# Fitting a minibinder to the helical face of a GAF domain-containing protein

The surface this binder covers is a mostly helical patch on a GAF domain-containing protein from Terriglobia, formed by residues from near both ends of the sequence shown, which may be a single domain. The binder has 64 residues and three helices. Every structure and binding outcome here is computed, not measured.

Target sequence: MSRVKELEQRLEHTEQQLRLLQKISRFMVRDLSLAGVLEDVVSLVVEFMECDSCLLYLRQDQELVLCASNNPQPQTIGQVRLKLGEGLTGWVAHECRLLSISREAYLDPRFKHFHDLPEDAYEAFLSAPVIGRNRVTGVINVQHREPHFHSGGEMELLTTVGEQIGCLVALANHQVPDLVMTSARER

Starting binder: SKGEEAIDEYIQMLMNMIEEGVSEEDSRKEMADFAERLEKEGISPIEIAKMMLMFEFFIAPQFR

Modelled complex:
């Protein structure tokens, strides 16, 4: 009885590690463009944080351009643009600080309703700057439809993801115009 | 190819970390050293970034 339970626990742990390594291997062997990697990162954030929305903006001059989303509305990628300092997202970019709002984010004084984004449908907002070469190069947003208290682990994860995206963009020599033009250029 | 060899080395490094039960601090140092070496070898920044992200999402939490 005790021996059987011990073997079952060892088997479960081994199966979990195998599934984990298989998932990593599948992700690594995919031949993805920068845009494809950013879309996969957004999908992983949604899976890991169990959020309803994840939006990734990259900085182009004085604007933040939407470059990846888990729920891409037609014609939003490359079309939605925010000014630095504008709204919750622009505030994060301007202050270079993580922002956590657990409920009623649409009541925050910094909130701005953007015509093409249904941000007022979400209660909770967690946002981290994307940082490359010690500069803000974008913002990543996570939103929940219900009130959500962000754990220290969730805040740390999103902060780290923002830093990794910033490093990727800086090293890959890919430009924000290339990301926003990917679909048009493919023809 | 270099990219395929780098992926194989990465998976092997992750397996070794799990088997040895390294500390979170040691796992992060090993990952950082690995990424630096691949950068110097000319491995694509995209491939390195994918490795760093997979480490952060799936591997680093296991060593806390």

Each variant adds one mutation to the running best, initially the starting binder, and is compared with it.

## The middle of binder helix 3

Problem: In predicted binding, is lysine 50 to valine an improvement or a regression over the running best?

Solution: A regression, so lysine stays. Binder Lys50 rests against target Phe27, Met28 and Val37 and hydrogen-bonds to the backbone of Met28 and Arg30. The variant cannot be placed reliably on the target, plausibly because valine lacks both the reach and the amino group.

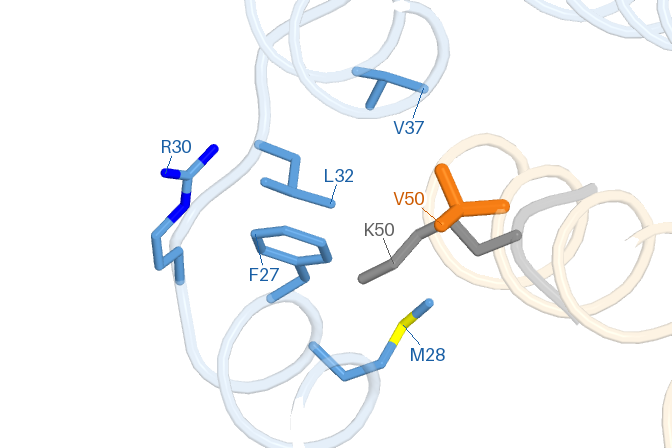
Lysine 50 to valine, with the old side chain gray, the new one orange, and target residues including Phe27, Met28 and Arg30 blue. In every panel, a dashed line is a polar contact in that particular model; the discussion ignores those that don't recur across predictions.

Problem: Suppose glutamate 56 to lysine is introduced. What happens to binding?

Solution: It is predicted to weaken, so glutamate stays. Binder Glu56 lies against target Thr160, whereas the variant has no dependable bound arrangement. The charge reversal may be unfavorable, although contact with a neutral threonine does not explain why.

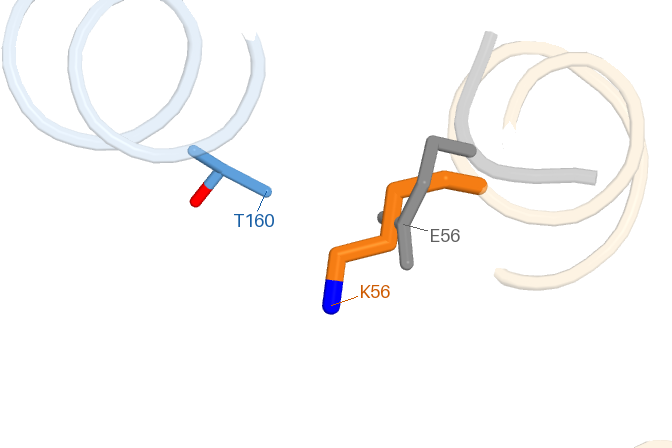
Glutamate 56 to lysine, beside target Thr160.

Problem: Is leucine 53 to glycine a gain, a loss or neutral for binding?

Solution: A predicted loss, and it is dropped. Binder Leu53 touches target Val41 and Gln164, and with glycine the binder's placement becomes uncertain. Removing the side chain probably leaves a gap and may also loosen the helix.

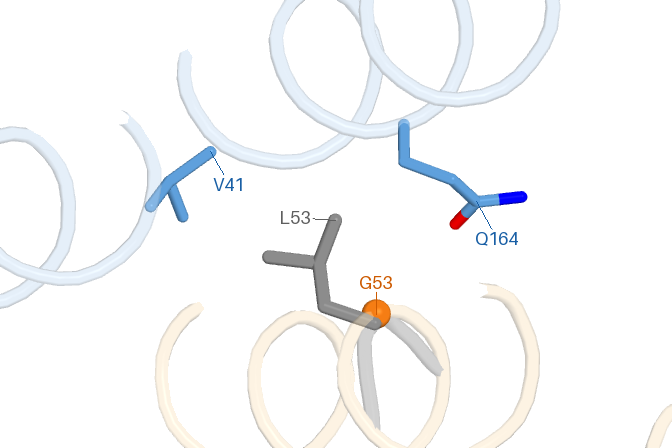
Leucine 53 to glycine, overlaid on the earlier design's pose, with target Val41 and Gln164.

Problem: What does glutamate 56 to histidine do to affinity for the target?

Solution: It leaves predicted affinity about the same, and the starting binder remains the running best. Histidine keeps the contact with target Thr160, while binder Gln62 loses its hydrogen bond to target Gln17. A negative charge thus seems unnecessary here, and the earlier trouble may lie in lysine's positive charge or length.

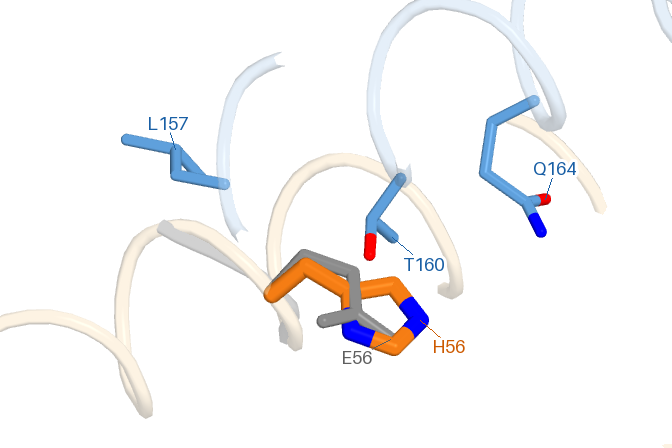
Glutamate 56 to histidine, with target Leu157, Thr160 and Gln164.

## Around the binder's three helices

Problem: Is methionine 31 to phenylalanine an improvement or a regression in binding?

Solution: A predicted improvement, and the new running best. Neither side chain at this helix 2 position steadily touches the target. Elsewhere, binder Ala60 now meets target Phe48 and Leu157, and binder Pro61 meets target Leu20. Binder Lys50 loses its backbone hydrogen bonds, and binder Phe57 leaves target Phe48. The ring may adjust how the binder's helices sit together, but the contacts give no direct explanation.

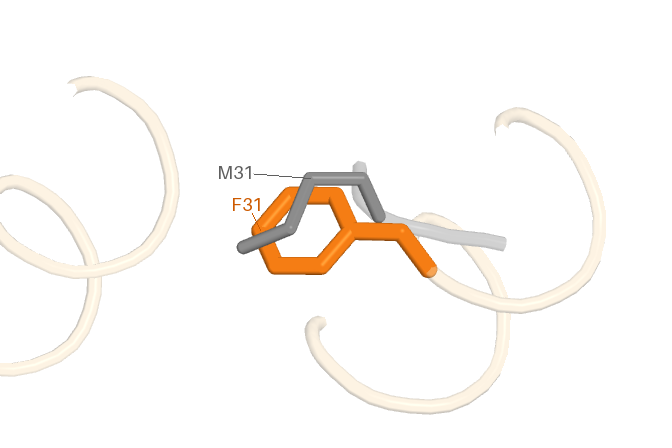
Methionine 31 to phenylalanine, with no target residue near enough to draw.

Problem: Suppose the binder carries methionine 15 to lysine. How does binding respond?

Solution: It is expected to weaken, so methionine stays. Both side chains reach target Leu21 from helix 1, but binder Leu14 loses that leucine, and binder Leu53 and Ala60 lose target Val161 and Phe48, respectively. Binder Lys50 does regain its hydrogen bonds, and binder Phe58 picks up target Lys23. A charge probably suits the nonpolar surroundings of target Leu21 poorly.

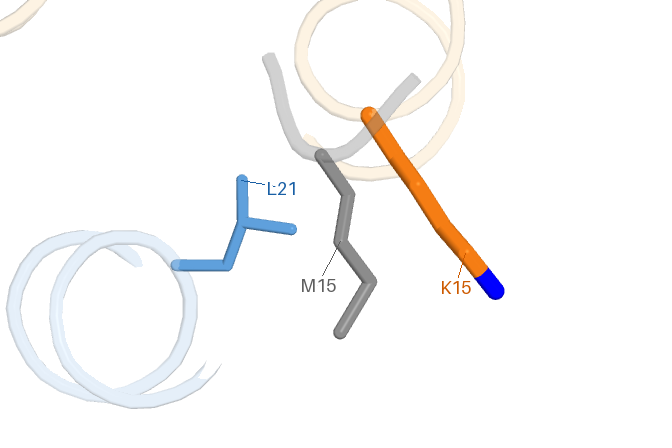
Methionine 15 to lysine, beside target Leu21.

Problem: Does phenylalanine 58 to asparagine count as a gain, a loss or neutral?

Solution: A large loss in predicted binding, and it is discarded. Binder Phe58, on helix 3, leans on target Ile24, and the variant yields no trustworthy complex. A small polar amide presumably cannot replace the ring against this hydrophobic surface.

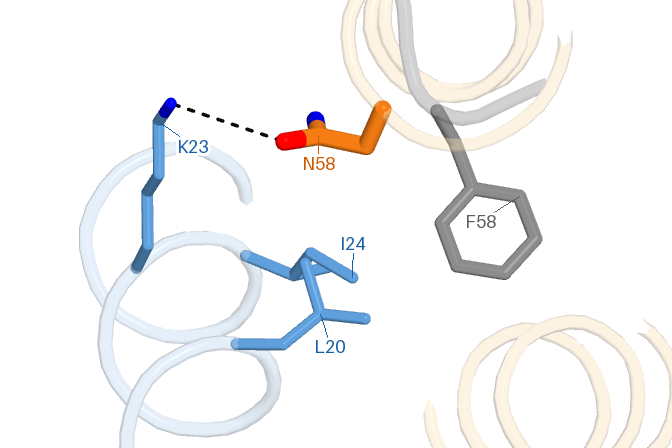
Phenylalanine 58 to asparagine, with target Leu20, Lys23 and Ile24.

Problem: A basic question: what does glycine 3 to arginine do to affinity?

Solution: It raises predicted affinity, and the mutation is carried forward. Binder Gly3, early in helix 1, has no lasting target contact. Arginine lies along target Val29 and hydrogen-bonds to the backbone of Met28, Val29 and Arg30. Its long side chain probably suits the carbonyls exposed where this target helix ends.

Binder Ile46 also reaches target Leu34, and binder Lys50 bonds again to target Met28. The gain comes despite binder Glu47 nearing the like-charged target Asp31, and binder Leu53, Phe57 and Ala60 shedding some packing.

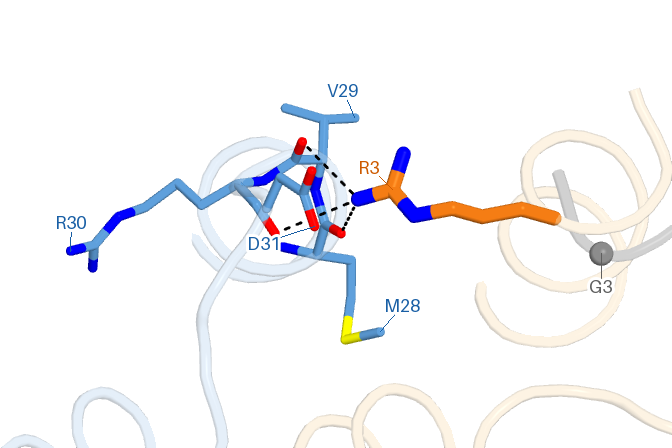
Glycine 3 to arginine, with target Met28, Val29, Arg30 and Asp31.

## The later turns of binder helix 3

Problem: Against the running best, is methionine 54 to valine an improvement or a regression?

Solution: A large regression in predicted binding, so methionine stays. Binder Met54 nestles against target Ile24 and Phe27, while the variant's position on the target is unresolved. Valine is also nonpolar, but is probably too short, and its branching near the backbone is less favorable in a helix.

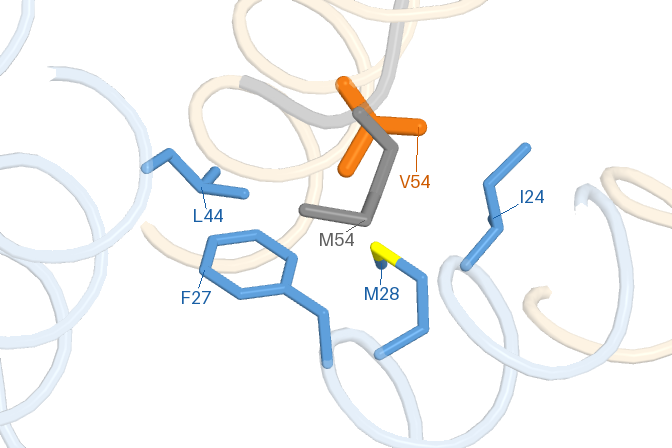
Methionine 54 to valine, with target Ile24, Phe27, Met28 and Leu44.

Problem: Suppose proline 61 to phenylalanine is introduced. What becomes of binding?

Solution: It is predicted to improve greatly, giving a new running best. Binder Pro61 has no steady target contact by this stage, whereas phenylalanine meets target Leu20, Glu47 and Phe48. Binder Phe57, Phe58 and Ala60 gain target Val41, Leu21 and Phe48, respectively, though binder Arg3 and Ile46 give up some contacts. The ring likely covers unused hydrophobic surface, and removing proline may also steady the helix.

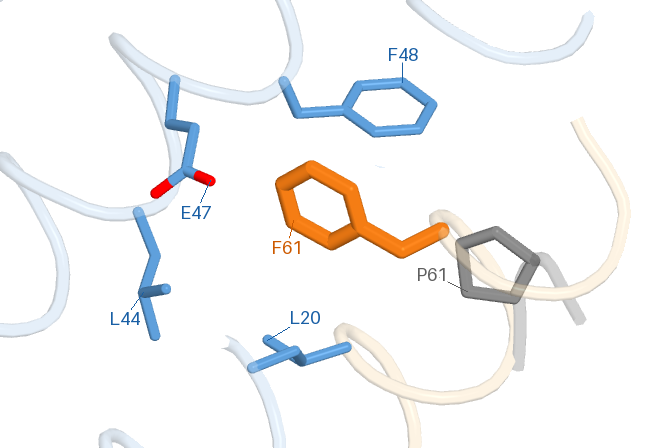
Proline 61 to phenylalanine, with target Leu20, Leu44, Glu47 and Phe48.

Problem: Which label fits phenylalanine 57 to methionine: gain, loss or neutral?

Solution: Loss, in modelled binding, so phenylalanine stays. Binder Phe57 sits among target Val41, Leu44, Val45, Leu157 and Val161. Methionine adds target Phe48 but misses Val41 and Val161. Among other shifts, binder Pro45 leaves target Leu171, and binder Phe61 trades target Glu47 for Gln16 and Gln17. A broad, rigid ring seems to fill this pocket better than a flexible chain.

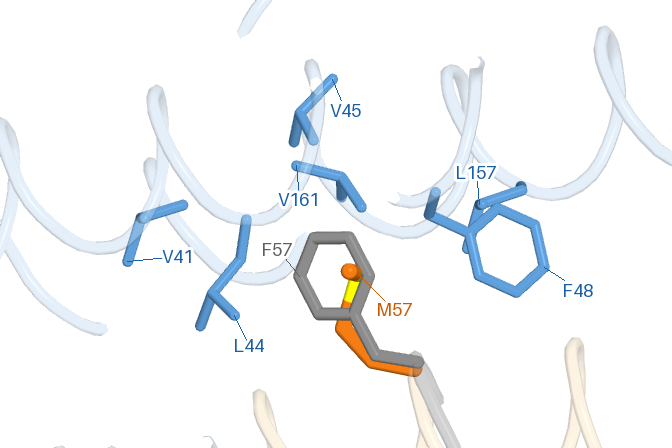
Phenylalanine 57 to methionine, with target Val41, Leu44, Val45, Phe48, Leu157 and Val161.

## The surface around target Ile24

Problem: What does tyrosine 10 to leucine do to affinity?

Solution: It leaves computed affinity much as it is, and is not kept. Binder Tyr10, on helix 1, presses against target Met28. Leucine only grazes target Ile24 and Met28, but binder Met54 now reaches that methionine, which may compensate.

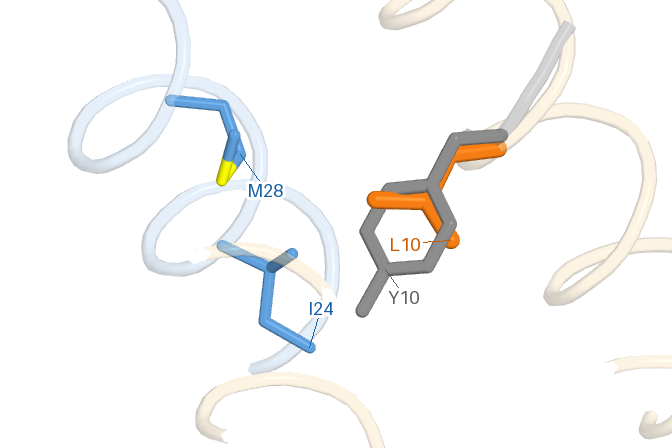
Tyrosine 10 to leucine, with target Ile24 and Met28.

Problem: In terms of binding, is leucine 14 to tryptophan an improvement or a regression?

Solution: A large predicted regression, so leucine stays. Binder Leu14 fits against target Leu21 and Ile24, while tryptophan touches target Leu20 and Ile24. Along helix 1, binder Ile11 loses target Ile24, and binder Met15 and Ile18 lose target Leu21. The bulky ring appears to prop its neighbors away from the surface.

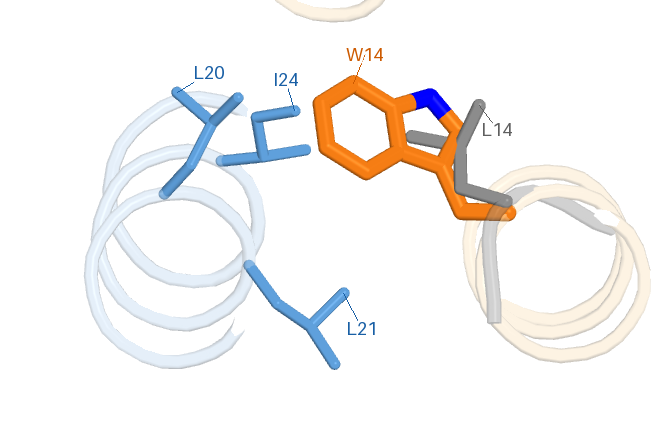
Leucine 14 to tryptophan, with target Leu20, Leu21 and Ile24.

Problem: Suppose the mutation is methionine 54 to lysine. What happens to binding?

Solution: It is expected to weaken sharply, and methionine again stays. Both side chains touch target Ile24, Phe27 and Leu44, so the likely cost is burying a charge among them. Binder Ile11, Lys50 and Phe58 also lose target Ile24, Phe27 and Leu21, respectively, despite some new contacts elsewhere. Together with the valine variant, this suggests that the position needs both length and nonpolar character.

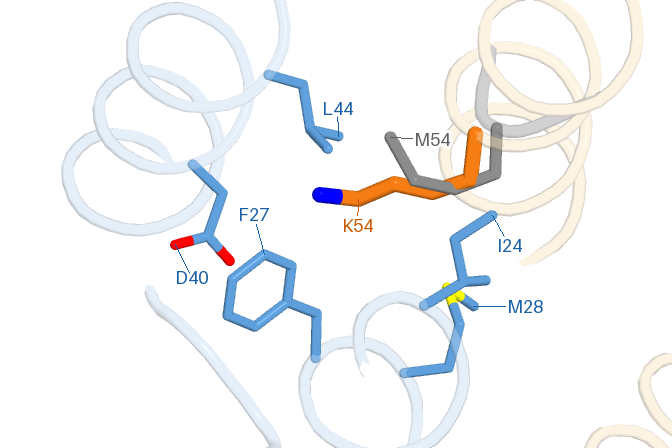
Methionine 54 to lysine, with target Ile24, Phe27, Met28, Asp40 and Leu44.

## The rim of the interface along binder helix 3

Problem: Is isoleucine 46 to leucine a gain, a loss or neutral?

Solution: Neutral for predicted binding, so the running best stands. Binder Ile46 touches target Leu171, and leucine touches target Leu168 instead. This looks like an even exchange of hydrophobic partners.

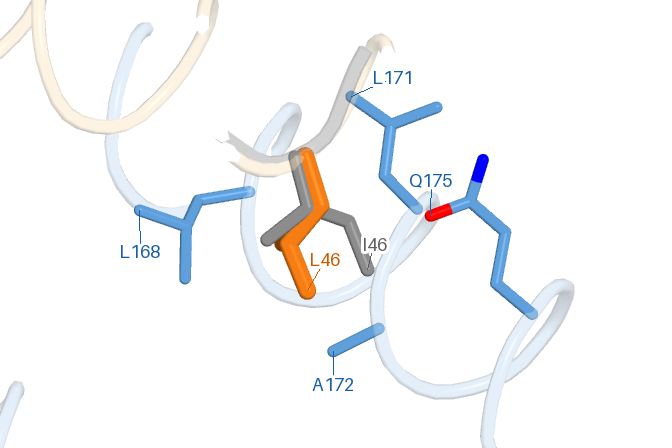
Isoleucine 46 to leucine, with target Leu168, Leu171, Ala172 and Gln175.

Problem: Put simply, what does methionine 52 to asparagine do to affinity?

Solution: It makes little predicted difference, and methionine stays. Binder Met52 only brushes target Gln164, whereas asparagine hydrogen-bonds to it. That bond may merely replace those both amides would otherwise make with water.

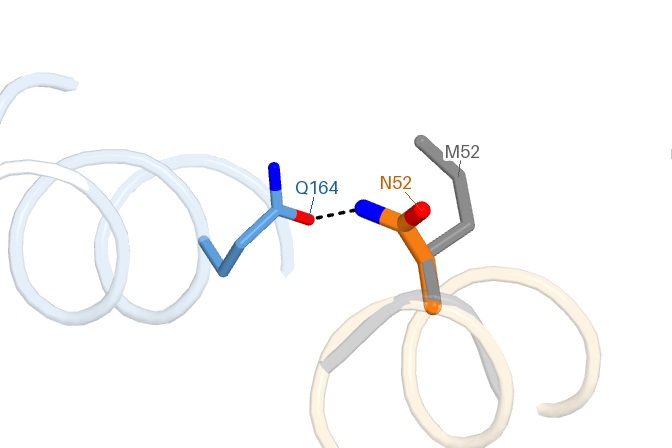
Methionine 52 to asparagine, beside target Gln164.

Problem: Is phenylalanine 61 to isoleucine an improvement or a regression over the running best?

Solution: A regression in predicted binding, so phenylalanine stays. Isoleucine keeps the contacts with target Leu20 and Phe48 but exchanges target Glu47 for Gln16. The smaller, branched side chain probably covers this patch less well than a flat ring.

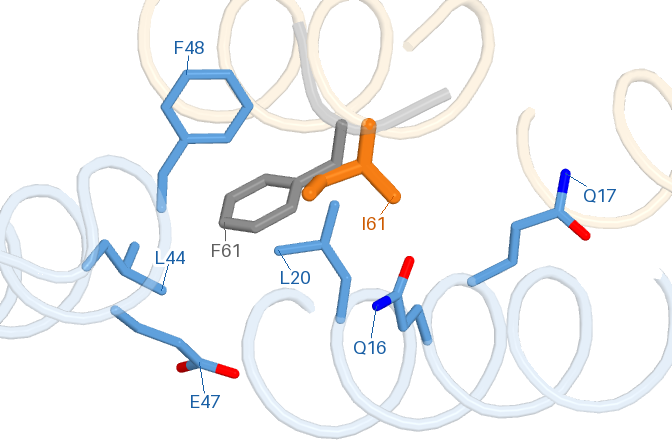
Phenylalanine 61 to isoleucine, with target residues including Gln16, Leu20, Glu47 and Phe48.

## The whole interface

The overall best design carries glycine 3 to arginine, methionine 31 to phenylalanine and proline 61 to phenylalanine. Its predicted binding is far better than the starting binder's, and its interface is modelled with confidence.

Final binder: SKREEAIDEYIQMLMNMIEEGVSEEDSRKEFADFAERLEKEGISPIEIAKMMLMFEFFIAFQFR

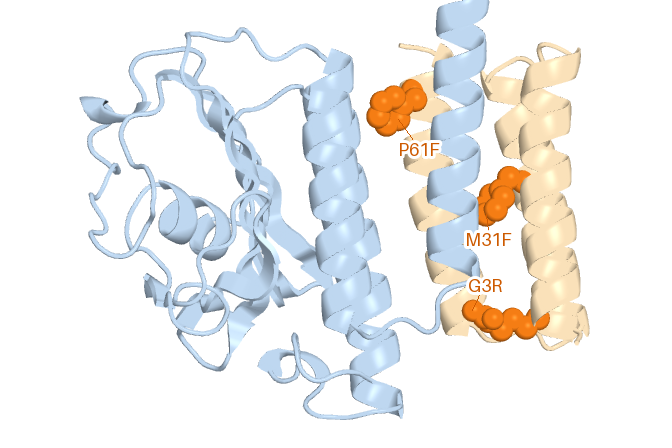
The final complex, with the target pale blue, the binder pale orange, and side chains that differ from the start as orange spheres.

The predictions favor a hydrophobic face on binder helix 3: leucine at 53, a long, uncharged methionine at 54, and aromatic rings at 57, 58 and 61. These cover the target from Leu20, Ile24 and Phe27 across to Phe48, Leu157 and Val161. On binder helix 1, they favor a medium-sized leucine at 14 and a nonpolar side chain at 15, both against target Leu21.

Near target Met28, they favor long side chains that can donate hydrogen bonds, as in binder Arg3 and Lys50. Binder Phe31 seems to help indirectly, while positions 10, 46 and 52 tolerate the replacements tried.

They disfavor lysine at binder positions 15, 54 and 56, shortened side chains at 50, 53 and 54, tryptophan's bulk at 14, and the loss of any of the rings at 57, 58 and 61.